Minibinder variants against the Porphyromonas UpxY family transcription antiterminator

The target is a UpxY family transcription antiterminator from Porphyromonas.

Target sequence: MVDERRWMVAYTKMHHERKVVERLKAQGIECFAPITREVRQWSDRKKLAEHLVVSMTIFTRVNEAERLLVLQDPSVSYYMMDRATKGLAVVPEEQIRAFRLMLACSEGPVTINPNLLAPGDQVEVMEGPLKGVVGQFANYKGKGVLSIHIEALGFASVEISAELVRSIG

Starting binder sequence: EPFTPEQERRYREAFVALHEAVMASRREEVARILAGMKDRRLRRLLRKIFAALMRRFGRDRGLEAVAQ

Backbone model:
């Protein structure tokens, strides 16, 4: 049976993430690097900078044959293991959608942590660029933090105003 | 040249075993996994992966000699 495409996480050589993604896209593989943009202050001017939220890491939507094709890229190392299942990590589509919105649209830094920063309530974002994202919201050190689960990686978090979310759980 | 579904299955099983053996520093098991892969293309791929695992985790220099 030809298996369906699933989002899976591949490790790459450091600093090759963007180039690998470009090559894989040219081969027809849906993939992305976890890049966010932030404004940096350089002396008395501002500069838009891109950085990887997780280094040496790309996300690919692949079936079995495509996974081996990705592994033939000279800068791809191997696919991430899921410690709980002792198999290759698979990230649900909804988690990828939410993560990509965070990367593209967040006001502040996106961080990834293996665990939640604090216990929180299940919420949905009702307004703004992250509208529709479901995750956990906690007030942490005086700031509202929205966290989403990324299977096998932990939690992706951004600062968000409590006014933009509503408890659903 | 595309890999067959059977080659993908054999790769996946061998990779899972190799990853666990490297994490646990089981030198003889690493050698067995690499030598036991009869498919030349898959064995070459596994050896490249072994080198990457050693670089990323930096564990046992004796394990690098196993791939020779």
């Amino acid at each position: 049976m030809v298996d369906e495409r699933r989002w899976m996480v591949a490790y790459t050589k450091m600093h090759h993430e963007r180039k690998v993604v470009e090559r894989l896209k040219a081969q027809g593989i849906e993939c992305f690097a976890p890049i966010t943009r932030e404004v940096r202050q350089w002396s008395d001017r501002k500069k838009l900078a891109e950085h990887l939220v997780v280094s040496m890491t790309i996300f690919t939507r692949v079936n079995e044959a495509e996974r081996l094709l990705v592994l033939q890229d000279p800068s791809v190392s191997y696919y991430m293991m899921d410690r709980a299942t002792k198999g290759l990590a698979v990230v649900p589509e909804e988690q990828i959608r939410a993560f990509r919105l965070m990367l593209a649209c967040s006001e502040g830094p996106v961080t990834i942590n293996p665990n939640l920063l604090a216990p929180g309530d299940q919420v949905e974002v009702m307004e703004g660029p992250l509208k529709g994202v479901v995750g956990q919201f906690a007030n942490y050190k005086g700031k509202g933090v929205l966290s989403i689960h990324i299977e096998a990686l932990g939690f992706a978090s951004v600062e968000i105003s409590a006014e933009l979310v509503r408890s659903i759980g | 040249e595309p890999f067959t579904p059977e080659q993908e299955r054999r790769y996946r099983e061998a990779f899972v075993a190799l990853h666990e053996a490297v994490m646990a520093s089981r030198r003889e098991e690493v050698a067995r996994i690499l030598a036991g892969m009869k498919d030349r293309r898959l064995r070459r791929l596994l050896r490249k992966i072994f080198a990457a695992l050693m670089r990323r985790f930096g564990r046992d220099r004796g394990l690098e000699a196993v791939a020779q």

All structures and binding effects here are predicted by computer, not measured.

1. With Q7F, in the binder's first helix, engagement with the target likely fades. Neither the start nor this variant is placed reliably on the target, so contacts cannot explain the cost of trading an amide for an aromatic ring. The start remains the working design.

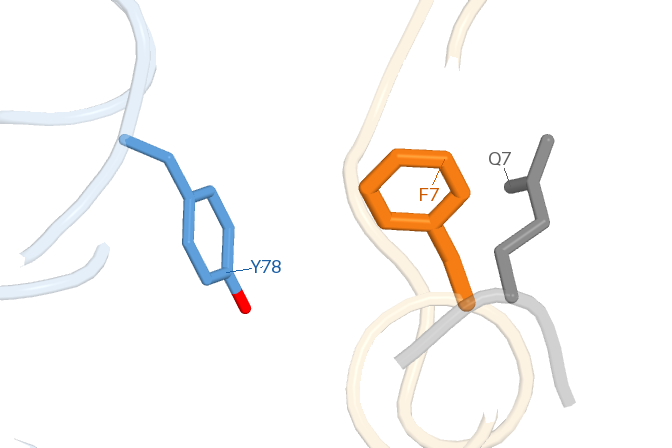
Q7F near target Y78, with the old binder laid onto the new pose, the old side chain gray, the new one orange and target residues blue. In every panel, a dashed line is a polar contact in that particular model; the text counts only contacts that most of the models share.

2. The R56L variant, altered in the binder's third helix, seems in the model to bind less strongly than the working design. A positive side chain becomes hydrophobic, but without a dependable pose the loss cannot be tied to a contact. R56 stays.

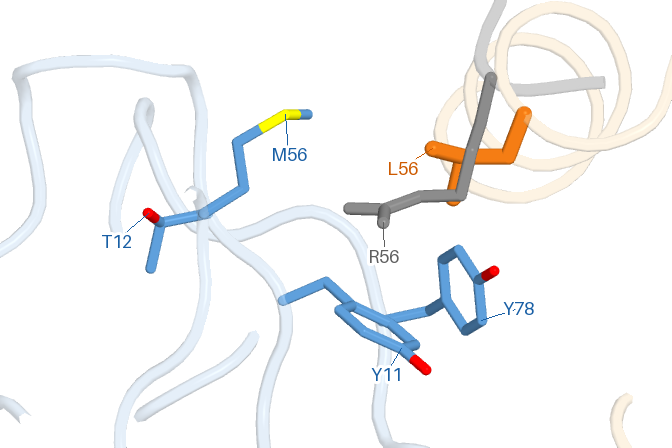
R56L with target Y11, T12, M56 and Y78.

3. Given E20Q, in the first helix, the model would expect essentially unaltered binding. The mutation removes a negative charge with little change in shape, and the binder's placement remains uncertain. It is not kept.

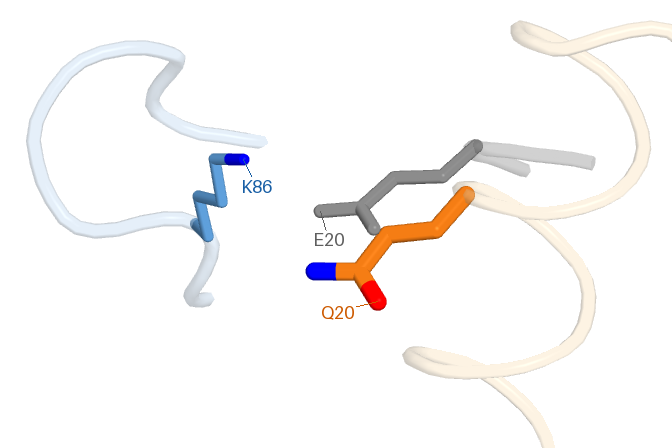
E20Q with target K86.

4. When it comes to R12E, also in the first helix, predicted binding stays about where it was. Reversing this charge does not settle the binder onto the target, so there are no trustworthy contacts to compare. R12 is retained.

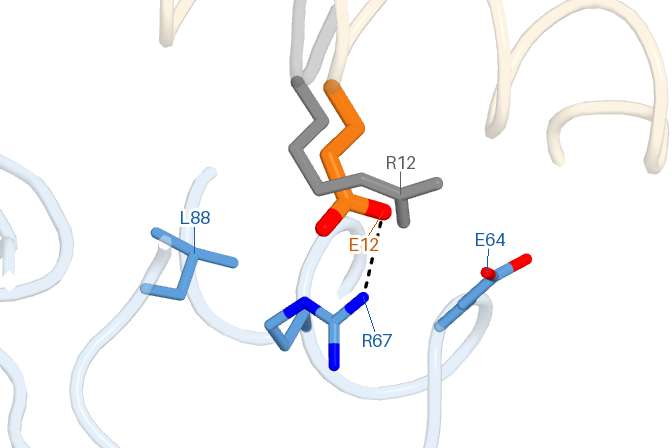
R12E with target E64, R67 and L88.

5. Binding after F15M, midway along the first helix, is predicted to be weaker. A flexible hydrophobic chain replaces a rigid ring, but neither version docks clearly enough to show why that matters. The working design is unchanged.

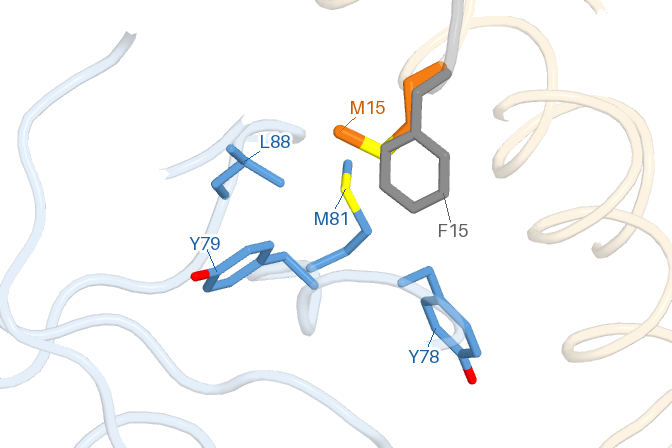
F15M with target Y78, Y79, M81 and L88.

6. The F15I variant's engagement with the target likely weakens. Branched isoleucine, like methionine, preserves hydrophobic character yet falls short of phenylalanine. The pose is still unresolved, leaving the cause open, and the mutation is dropped.

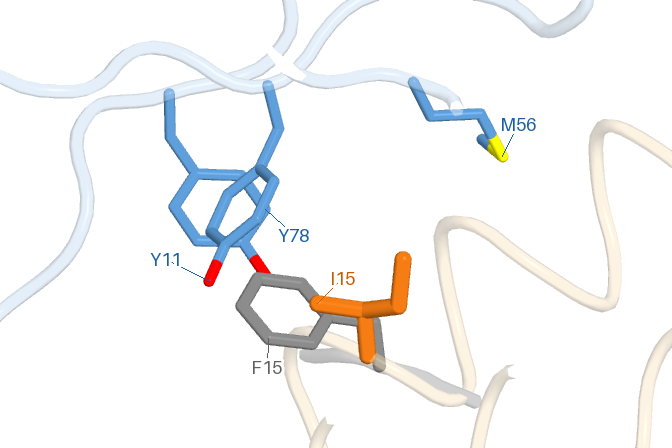
F15I with target Y11, M56 and Y78, the old binder laid onto the new pose.

7. The V16I variant, changed in the first helix, appears in the model to bind more strongly than the working design. The binder now takes a well-defined position, with I16 resting against target M81. The extra carbon plausibly helps it reach that hydrophobic side chain. V16I enters the working design.

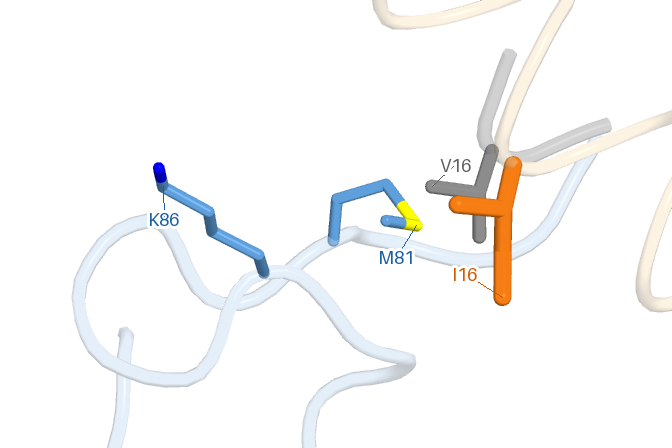
V16I with target M81 and K86.

8. Given K48Q, in the third helix, the model would expect greatly diminished binding. Binder K48 hydrogen-bonds to the backbone of target L71, D73 and V76, where a helix runs into a loop; with glutamine, the pose becomes unreliable. A shorter, neutral side chain probably cannot replace a charged amine among backbone carbonyls. K48 stays.

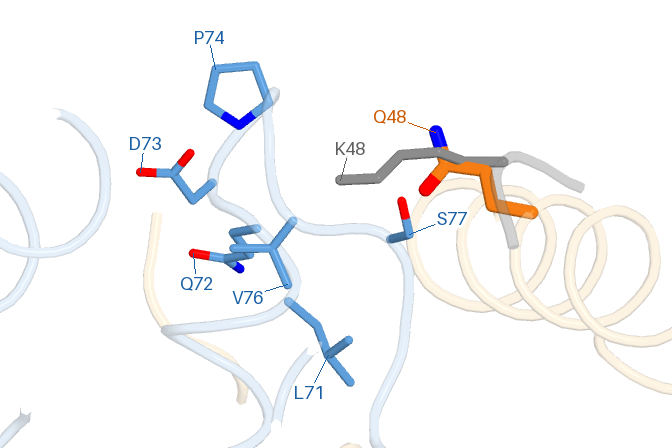
K48Q with target L71, Q72, D73, P74, V76 and S77.

9. As for I49F, at the next binder position, predicted binding gets much worse. I49 lies against target Y78, whereas the variant has no clear placement. A bulky, rigid ring may not fit beside the tyrosine. The mutation is set aside.

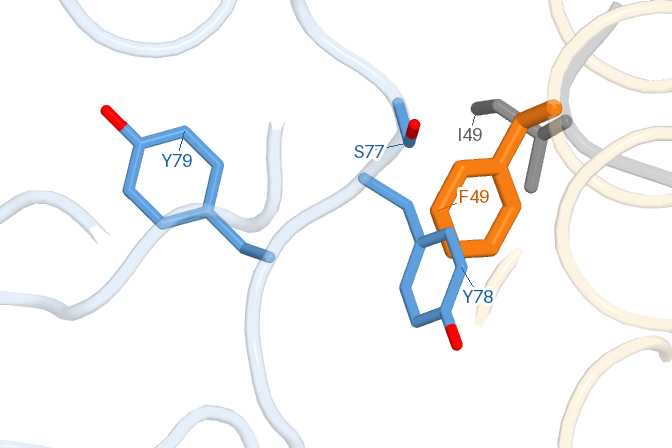
I49F with target S77, Y78 and Y79, the variant laid onto the earlier design's pose.

10. Binding after R41M, early in the third helix, is computed to be much weaker. Binder R41 only grazes target Q72, yet methionine leaves the complex without a settled arrangement. So slight a contact does not explain so large a loss. R41 is retained.

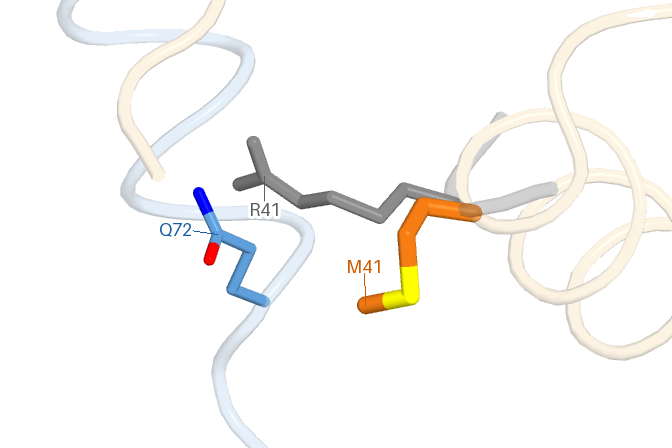
R41M with target Q72, the variant laid onto the earlier design's pose.

11. The I49V variant's engagement with the target likely intensifies a great deal. Valine meets target Y78 just as isoleucine does, so no new partner accounts for the gain. Its shape may let the third helix sit more comfortably against the ring. I49V joins V16I in the working design.

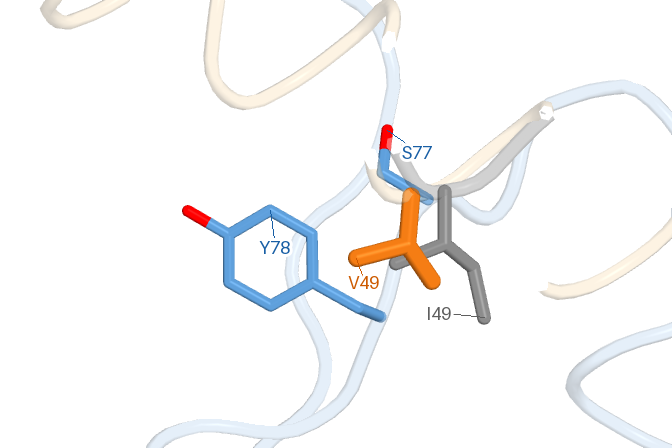
I49V with target S77 and Y78.

12. The L45S variant, altered in the third helix, seems by prediction to bind far less strongly than the working design. Binder L45 nestles against target L71, and with serine the binder loses its defined position. A small polar group probably leaves this hydrophobic patch poorly covered. L45 stays.

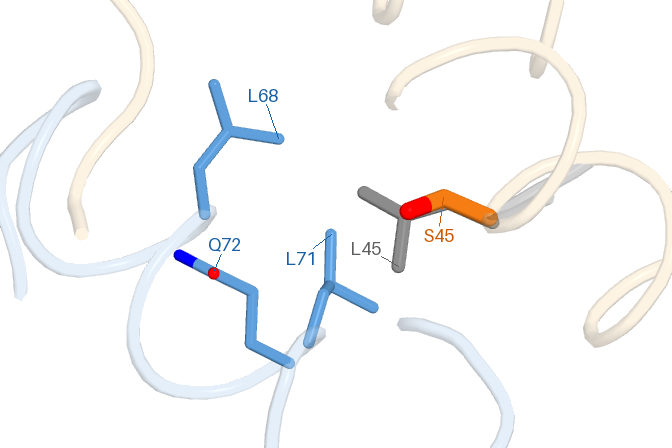
L45S with target L68, L71 and Q72, the variant laid onto the earlier design's pose.

13. Given F15E, the model would expect greatly improved binding. Binder F15 lies against target Y78, M81 and L88; glutamate trades that packing for a salt bridge with target R67. Elsewhere, binder R12 leaves the like-charged target R67 and meets target E64, while binder H19 and A52 gain contact with target Y78 and S77, respectively. Binder F3 parts from target Q72, and binder R56 from target Y11. Better charge pairing is a likelier cause than removal of the ring alone, since methionine and isoleucine fare worse than phenylalanine, albeit in the starting design. F15E is carried forward.

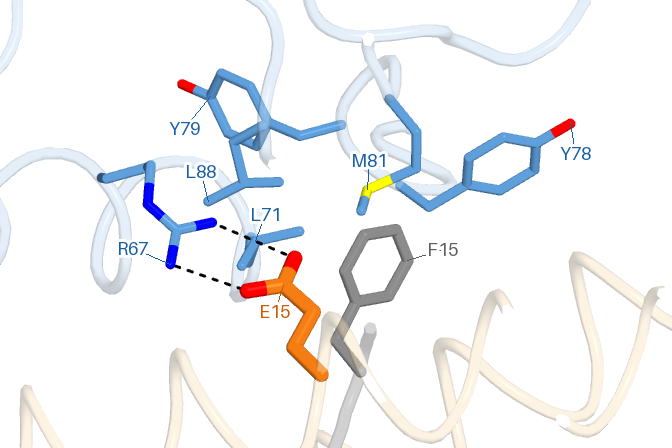
F15E with target R67, L71, Y78, Y79, M81 and L88.

14. When it comes to Y11F, in the binder's first helix, predicted binding holds roughly steady. Either ring sits against target L68 and L71, which suggests that the ring supplies the contact and the hydroxyl adds little. The working design keeps tyrosine.

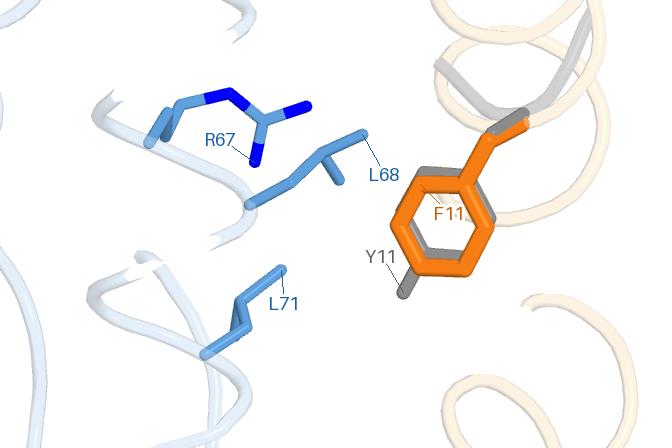
Binder Y11F with target R67, L68 and L71.

15. Binding after V49L is modelled to be about the same. Leucine preserves the contact with target Y78. Because it matches valine while its isomer isoleucine does far worse, size alone cannot explain this position. Shape may matter, as may the arrival of E15 between the comparisons. V49 stays.

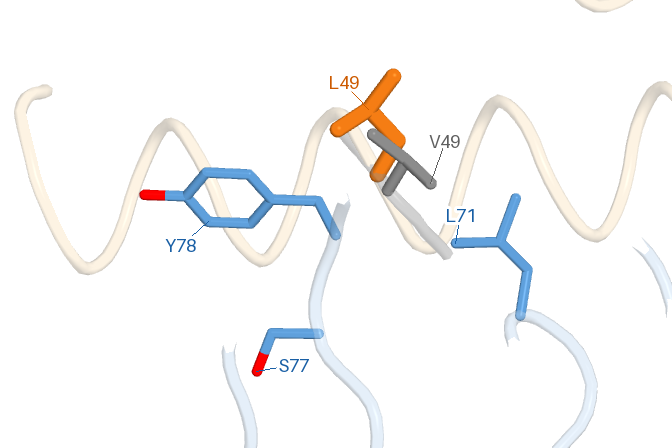
V49L with target L71, S77 and Y78.

16. With L53W, in the third helix, engagement with the target likely remains about level. Both side chains lean on target Y78. Binder E20 gains contact with target K86 while binder H19 loses target Y78, shifts that may offset each other. The mutation is not kept.

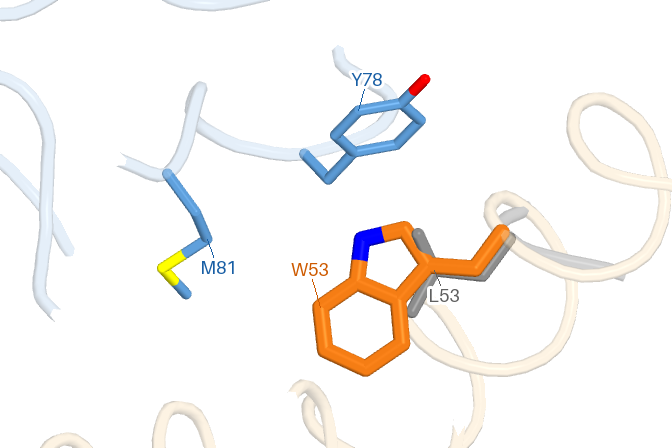
L53W with target Y78 and M81.

The best design overall is F15E+V16I+I49V, which has a confidently modelled interface and is predicted to bind far better than the start.

Final binder sequence: EPFTPEQERRYREAEIALHEAVMASRREEVARILAGMKDRRLRRLLRKVFAALMRRFGRDRGLEAVAQ

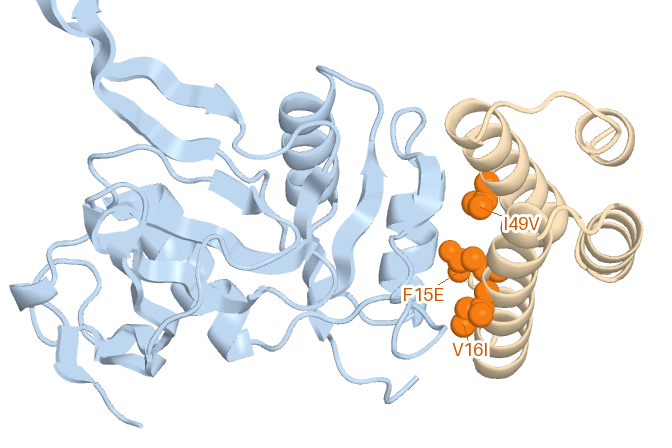
The whole final complex, with the target pale blue, the binder pale orange and the side chains of F15E+V16I+I49V as orange spheres.

On this target, the predictions favor hydrophobic packing supported by well-placed charges. In the binder's first helix, that means glutamate at 15 to pair with target R67, isoleucine at 16 against target M81 and G87, and either tyrosine or phenylalanine at 11 over target L68 and L71. In the third helix, they favor lysine at 48 for the backbone of target L71, D73 and V76, leucine at 45 against target L71 and Q72, and valine or leucine at 49 against target Y78. Binder position 53 meets the same tyrosine and accepts leucine or tryptophan.

The final model also has binder R12 in a salt bridge with target E64 and binder R56 hydrogen-bonded to target Y78, though both positions are varied only while the pose is uncertain. Binder F3, E8, H19 and A52 add packing whose importance is untested.

The predictions argue against a neutral amide at binder position 48, a small polar residue at 45, phenylalanine or isoleucine at 49, and a hydrophobic residue in place of E15. They also disfavor Q7F, R41M and R56L, for reasons the contacts do not establish.